Interviewer: What is the target?

Designer: CutA, a bacterial divalent-cation tolerance protein. The binder is a nanobody.

Interviewer: These are the sequences, each numbered straight through without an antibody numbering scheme.

Target: MSEHYVLFITTGSKEEADKISRGLVEDKLAFCVNAIPGIQSTYYWEGKIHVDEEFLLIVKTRKDRYDALETWVKINHSYEVPEIIALPIEQGLPAYLSGIDDWVTKKE

Starting nanobody: QVQLVESGGGLVQAGGSLRLSCAASGSISSSRYTGWYRQAPGKQRELVAAIASDGYIAYADSVKGRFTLSRDNAKNTVYLQMNSLKPEDTAVYYCNVRSYESYWGQGTQVTVSS

The two are predicted to dock like this:
């Protein structure tokens, strides 16, 4: 069973993307966050199809940090229902995966 | 079904303190998170403090350093200690417990006068 997650989180601005990226790493909820500007999001919401430019955050962390990470994002995200989804990391470079473990593991 | 009862709200002068309590009718130790939202008139409801299943506690920037969240699993109760209160903290405060479903209290009014 995978112990590591990659998460996708979207935000509507560079300012918010920077805030979330920095906050997750500083609070040891994520090891690495990649921020991709200029994504086009097409979605259904409140009876309409919307098309917006957004930022995509690719977040690497451990499975056992997910609830804490989600809690932090809910507090700090401007969207009432932010996109937060996770996939298990099936394989990764061992040194990279150990880096995740070392940074995000909660101390006793 | 979990029922939540908030208490501890009231009127206080700026700089003062209040302690909110949220008593649950059932166990909250296995919830994904438990937290406090607030809603001022004409504003969106905002999450100001929450504790996750693993004990991690997060605070909104506007309350960090002034509010302290704690949990007593034996009493199925979550507390919010609010210090150095400001007029902008005036709101109805709601307790929220998220497991598979989301449960809400009825809210308790906090009013901070200048």
């Amino acid at each position: 069973m995978s112990e590591h997650y990659v998460l996708f989180i979207t935000t509507g601005s560079k300012e918010e993307a920077d805030k979330i990226s920095r906050g997750l790493v500083e609070d040891k909820l994520a090891f690495c966050v990649n921020a991709i500007p200029g994504i086009q999001s097409t979605y259904y919401w409140e009876g309409k199809i919307h098309v917006d430019e957004e930022f995509l955050l690719i977040v690497k962390t451990r499975k056992d940090r997910y609830d804490a990470l989600e809690t932090w994002v809910k507090i700090n995200h401007s969207y009432e229902v932010p996109e937060i989804i996770a996939l298990p990391i099936e394989q990764g470079l061992p040194a990279y995966l150990s880096g995740i473990d070392d940074w995000v593991t909660k101390k006793e | 079904q979990v029922q939540l009862v908030e208490s501890g709200g009231g009127l206080v002068q700026a700089g003062g303190s209040l302690r909110l309590s949220c008593a649950a009718s059932g166990s909250i130790s296995s919830s994904r998170y438990t937290g406090w939202y607030r809603q001022a008139p004409g504003k969106q409801r905002e999450l100001v403090a929450a504790i996750a299943s693993d004990g991690y506690i997060a605070y909104a920037d506007s309350v960090k350093g002034r509010f302290t969240l704690s949990r007593d699993n034996a009493k199925n109760t979550v507390y919010l200690q609010m210090n150095s209160l400001k007029p902008e903290d005036t709101a109805v405060y709601y307790c929220n417990v998220r497991s598979y479903e989301s449960y809400w209290g009825q809210g308790t009014q906090v009013t901070v006068s200048s």

Where does the nanobody sit?

Designer: Mainly against a helical stretch of the target, from Arg65 to Ile75, with Asp27 and Leu29 alongside. Charged and greasy side chains mingle there. All structures here are models, and every verdict on binding is a computed prediction rather than a measurement.

Interviewer: The first round is Y56K, in CDR2. What happens?

Designer: It is predicted to impair binding severely. The binder's Tyr56 hydrogen-bonds to the target's Asp27 and rests against Leu29, Ala68 and Trp72. With lysine, no reliable pose emerges. A flexible, charged chain is probably a poor substitute for a ring on that greasy patch. The starting design remains the incumbent, our best so far.

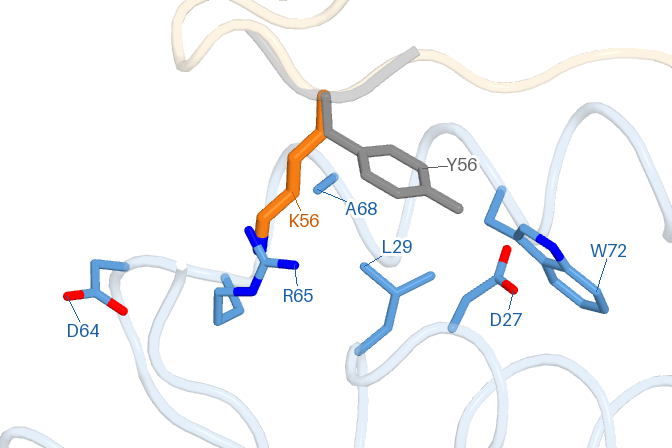
Y56K overlaid on the earlier pose near the target's Asp27, Leu29 and Trp72, with the old side chain gray, the new one orange and target residues blue. Dashes in these pictures mark polar contacts in a single prediction; some don't hold up in repeat predictions, and the text doesn't count them.

Interviewer: What about S99T, in CDR3?

Designer: Predicted binding is essentially unchanged. Neither serine nor threonine keeps a stable contact with the target, and the incumbent stays.

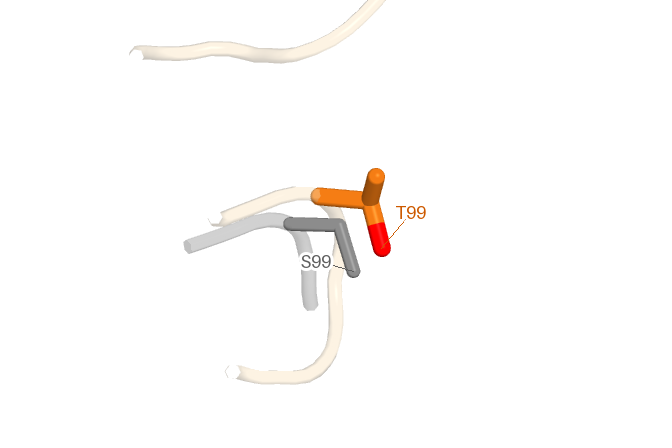
S99T, with no target residue near enough to draw.

Interviewer: And S53Y, in CDR2?

Designer: That is computed to be strongly unfavorable, so it is dropped. The binder's Ser53 hydrogen-bonds to the target's Asp67, while the tyrosine variant has no dependable pose. Tyrosine keeps a hydroxyl, but likely holds it too far out on too bulky a side chain.

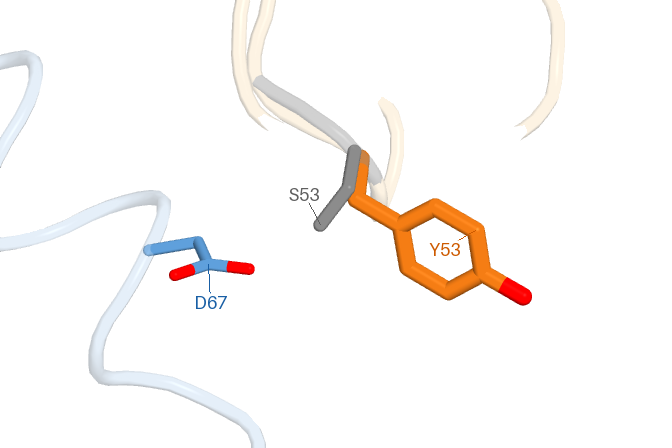
S53Y beside the target's Asp67.

Interviewer: How does R32K+Y33S+Y56F fare?

Designer: The combination is predicted to improve binding and becomes the incumbent. In CDR1, Arg32 had salt bridges to the target's Asp67 and Glu70, whereas Lys32 has no lasting partner. Tyr33 lay against the target's Lys74, and Ser33 only grazes Asp67 and Thr71. Phe56 gives up the hydrogen bond to Asp27 but still covers Leu29, Ala68 and Trp72.

Meanwhile, the binder's Arg98 gains packing and a salt bridge with the target's Glu70, and its Glu101 pairs with Lys74. Smaller CDR1 residues may let CDR3 approach, but no single edit can take the credit.

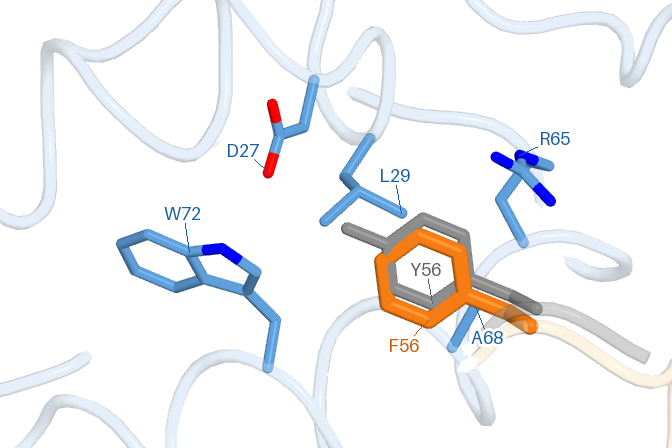
Y56F among the target's Asp27, Leu29, Ala68 and Trp72.

Interviewer: What does S99T do on this background?

Designer: Here predicted binding is improved, and the edit is kept. Position 99 still makes no stable contact. Elsewhere, the binder's Lys32 now forms a salt bridge with the target's Asp67, both Lys32 and Ser53 nestle against that residue, and the Glu101 bridge to Lys74 disappears. The effect seems indirect and dependent on the surrounding sequence.

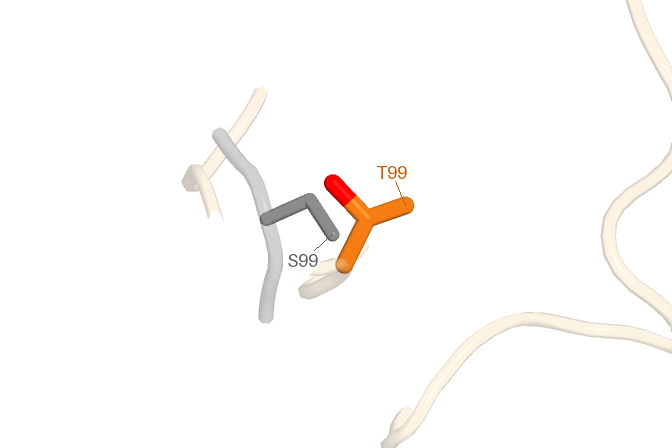
S99T, with the old binder overlaid on the new pose and no target residue in drawing range.

Interviewer: What about reversing a CDR3 charge with E101R?

Designer: Predicted binding is reduced, so Glu101 stays. Neither side chain holds a steady contact, which leaves the loss unexplained. Repulsion from the target's Lys74, the glutamate's former partner, is one possibility.

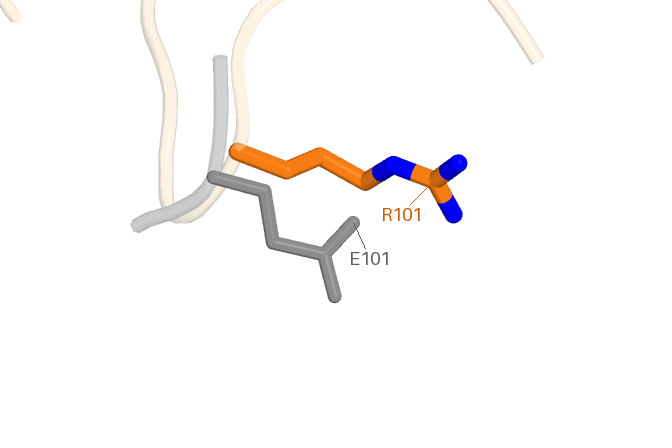
E101R, with no target residue close enough to show.

Interviewer: And Y100D, next door?

Designer: It makes no appreciable difference to predicted binding and is not adopted. Neither tyrosine nor aspartate engages the target consistently. The binder's Lys32 loses its salt bridge to Asp67, apparently at little cost.

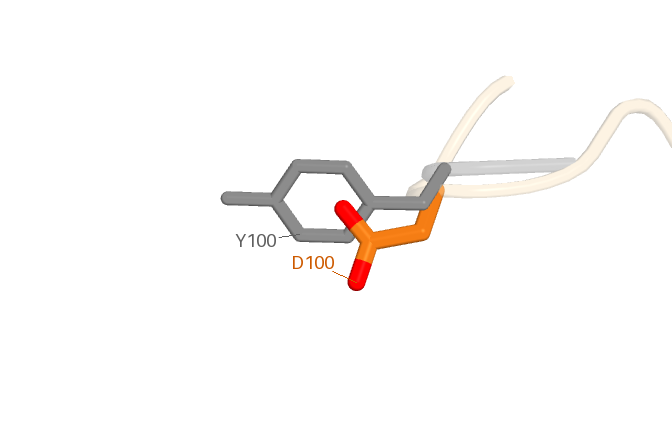
Y100D, with no target residue within drawing distance.

Interviewer: What comes of S33Y+S53R+D54V?

Designer: The set is predicted to impair binding sharply and is discarded. In the incumbent, Ser33 brushes the target's Thr71, Ser53 hydrogen-bonds to Asp67, and Asp54 forms a salt bridge with Arg65. The variant has no trustworthy pose. Added bulk or the missing acid could be responsible, but this round cannot separate them.

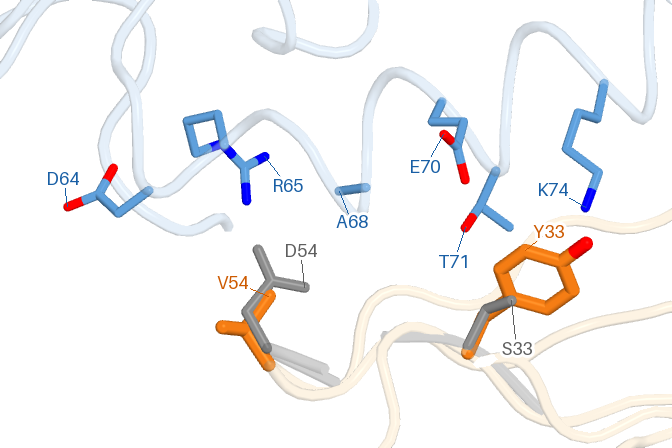
S33Y and D54V overlaid on the earlier pose, near the target's Arg65, Thr71 and Lys74.

Interviewer: How about A52F, in CDR2?

Designer: Predicted binding is greatly reduced, and alanine stays. The binder's Ala52 fits against the target's Asp67 and Ala68, whereas phenylalanine yields no credible pose. Where a methyl group already reaches the helix, there is probably no room for a ring.

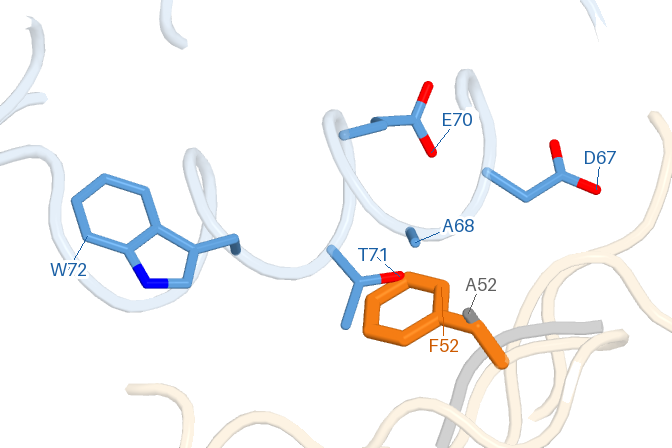
A52F overlaid on the earlier pose, near the target's Asp67, Ala68 and Thr71.

Interviewer: S53K puts a positive charge near the target's Asp67. What is the result?

Designer: It is computed to be unfavorable, so the incumbent stands. Ser53 sits snugly against Asp67 and hydrogen-bonds to it, but Lys53 only skims it and forms no salt bridge. Together with the tyrosine result, this suggests that a short side chain matters more here than an opposite charge.

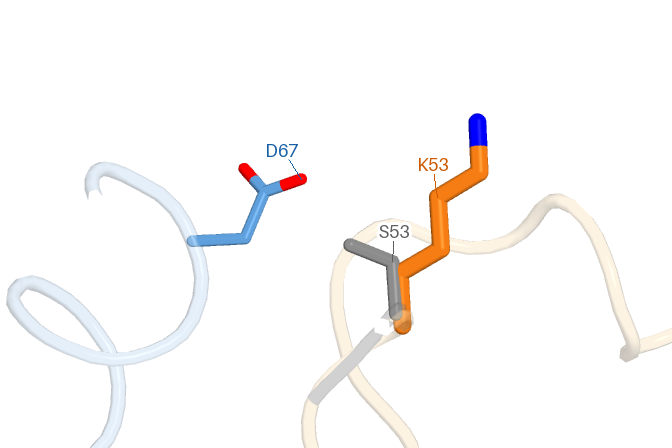
S53K next to the target's Asp67.

Interviewer: And D54P?

Designer: It is predicted to impair binding heavily and is set aside. The binder loses the aspartate that pairs with the target's Arg65, and the model finds no reliable pose. Proline cannot replace that charge and may also distort CDR2.

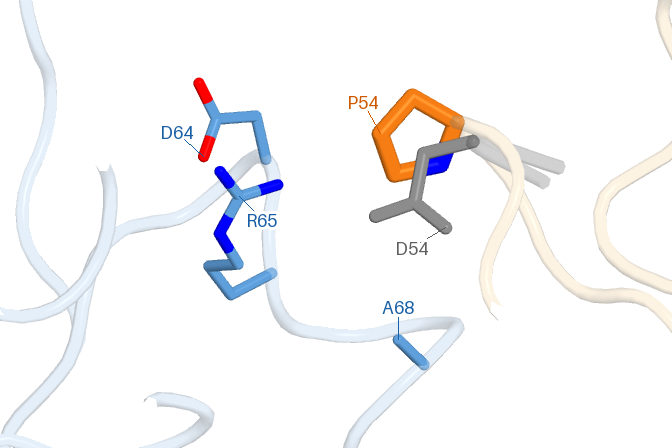
D54P near the target's Asp64, Arg65 and Ala68.

Interviewer: What does S102D do, in CDR3?

Designer: It is computed to be favorable and joins the incumbent. Neither serine nor aspartate has a persistent target partner, so the contacts offer no explanation. Longer-range electrostatics or loop shape might contribute.

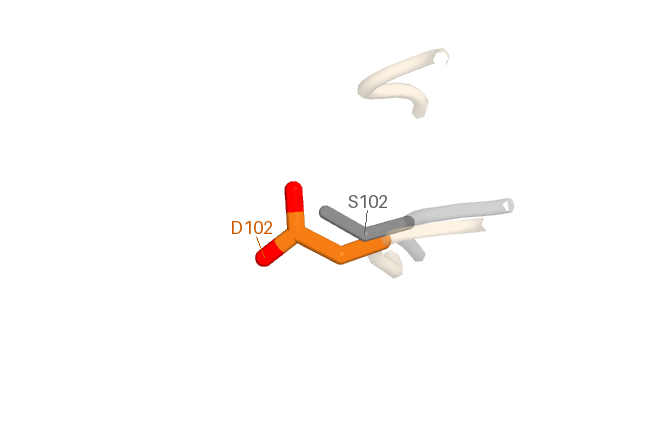
S102D, with no target residue near enough to appear.

Interviewer: What happens with A50P+F56L+R98N?

Designer: Predicted binding is much reduced, and none of these is kept. The binder's Ala50 lightly touches the target's Thr71 and Ile75, and Pro50 presses against both. Leu56 keeps Leu29 and Ala68 but loses Trp72. Arg98 had a salt bridge to Glu70, despite lying near the like-charged Lys74, whereas Asn98 merely grazes Lys74.

Elsewhere, the binder's Ala52 trades Asp67 for Thr71, its Ala58 and Ala60 meet Ile75, and its framework Arg45 loses a salt bridge to the target's Glu80. The nanobody seems to shift, though the blame cannot be divided among the edits.

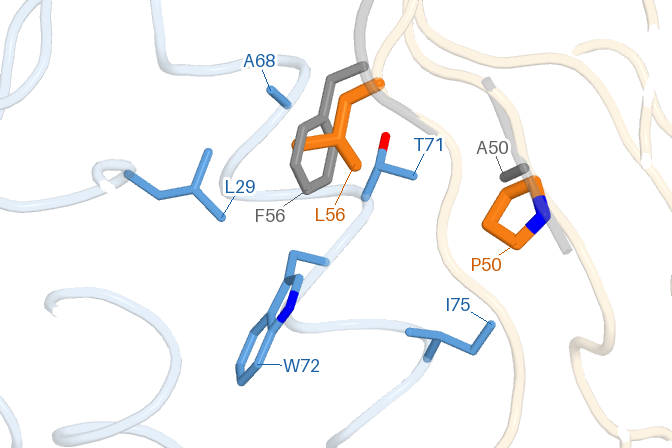
F56L and A50P with the target's Leu29, Thr71, Trp72 and Ile75.

Interviewer: And F56L by itself?

Designer: That is predicted to impair binding, though less than the combination, so Phe56 stays. Leucine again reaches the target's Leu29 and Ala68 but misses Trp72. The binder's Ala58 picks up Ile75, while its Ala52 leaves Asp67. Being greasy seems insufficient: both tyrosine and phenylalanine span this patch, which points to an aromatic ring.

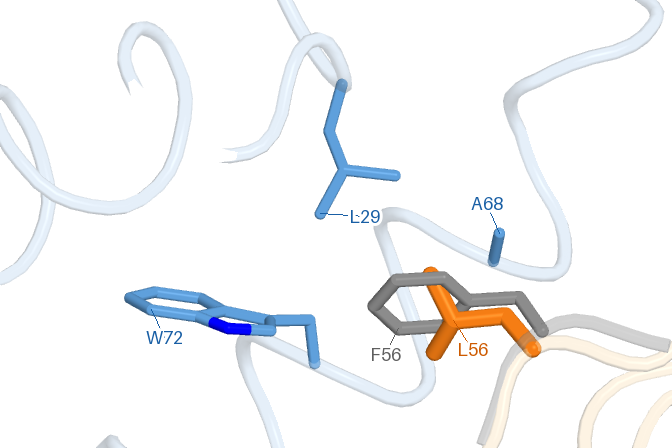
F56L beside the target's Leu29, Ala68 and Trp72.

Interviewer: What about A50L?

Designer: It is computed to be highly unfavorable and is not carried forward. Leu50 leans on the target's Thr71 but loses alanine's light touch on Ile75. The binder's Lys32 gains Tyr66 and its Ala58 gains Ile75, yet the Arg45 bridge to Glu80 breaks, as it did in the proline-containing variant. Extra bulk here may lever the framework out of place.

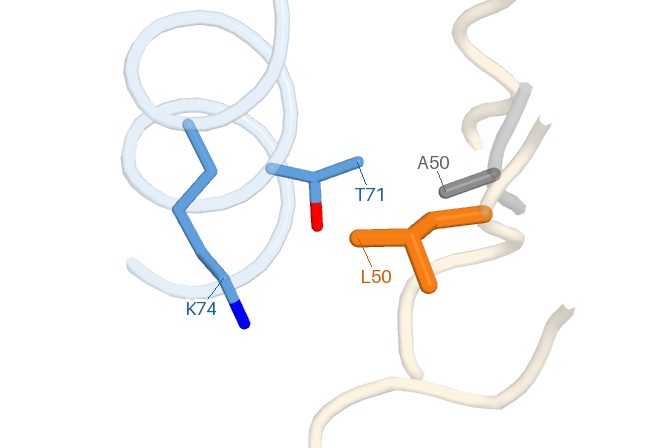
A50L near the target's Thr71 and Lys74.

Interviewer: And D54Y?

Designer: Predicted binding is drastically reduced, and the incumbent holds. Tyrosine cannot reproduce Asp54's salt bridge to the target's Arg65, and no convincing pose remains. Every variant lacking this aspartate loses its pose, suggesting that its charge, its compact shape or both matter.

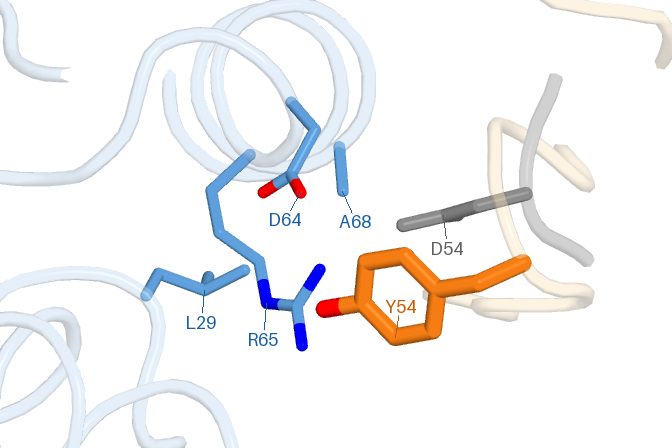
D54Y near the target's Leu29, Asp64, Arg65 and Ala68.

Interviewer: Which design comes out best overall?

Designer: The one carrying R32K+Y33S+Y56F+S99T+S102D. Its predicted binding is greatly improved over the start, and its interface is modelled with confidence.

Its sequence is: QVQLVESGGGLVQAGGSLRLSCAASGSISSSKSTGWYRQAPGKQRELVAAIASDGFIAYADSVKGRFTLSRDNAKNTVYLQMNSLKPEDTAVYYCNVRTYEDYWGQGTQVTVSS

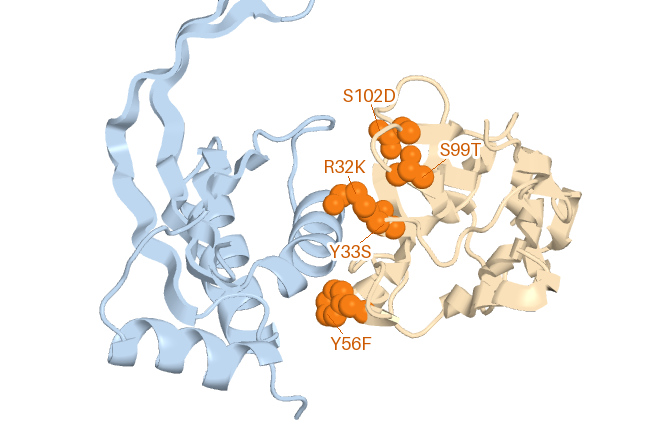
The final complex, with the target pale blue, the binder pale orange and side chains that differ from the start as orange spheres.

Interviewer: So what does this target want from a binder?

Designer: The predictions favor a close-fitting CDR2: an aromatic ring at 56 over the target's Leu29, Ala68 and Trp72, aspartate at 54 facing Arg65, a small hydrogen-bonding serine at 53 against Asp67, and alanines at 50 and 52.

Around that core, the binder's Lys32 and Arg98 pair with the target's Asp67 and Glu70. The framework helps too, with Tyr37 hydrogen-bonding to Lys74, Leu47 against Lys74 and Ile75, and Gln44 and Arg45 meeting Glu80, though none of those framework positions is varied here. In CDR3, the predictions prefer Thr99 and Asp102 on this background, without any steady contact from either.

They argue against bulk at 50, 52 or 53, replacing Asp54, losing the ring at 56, and putting arginine at 101.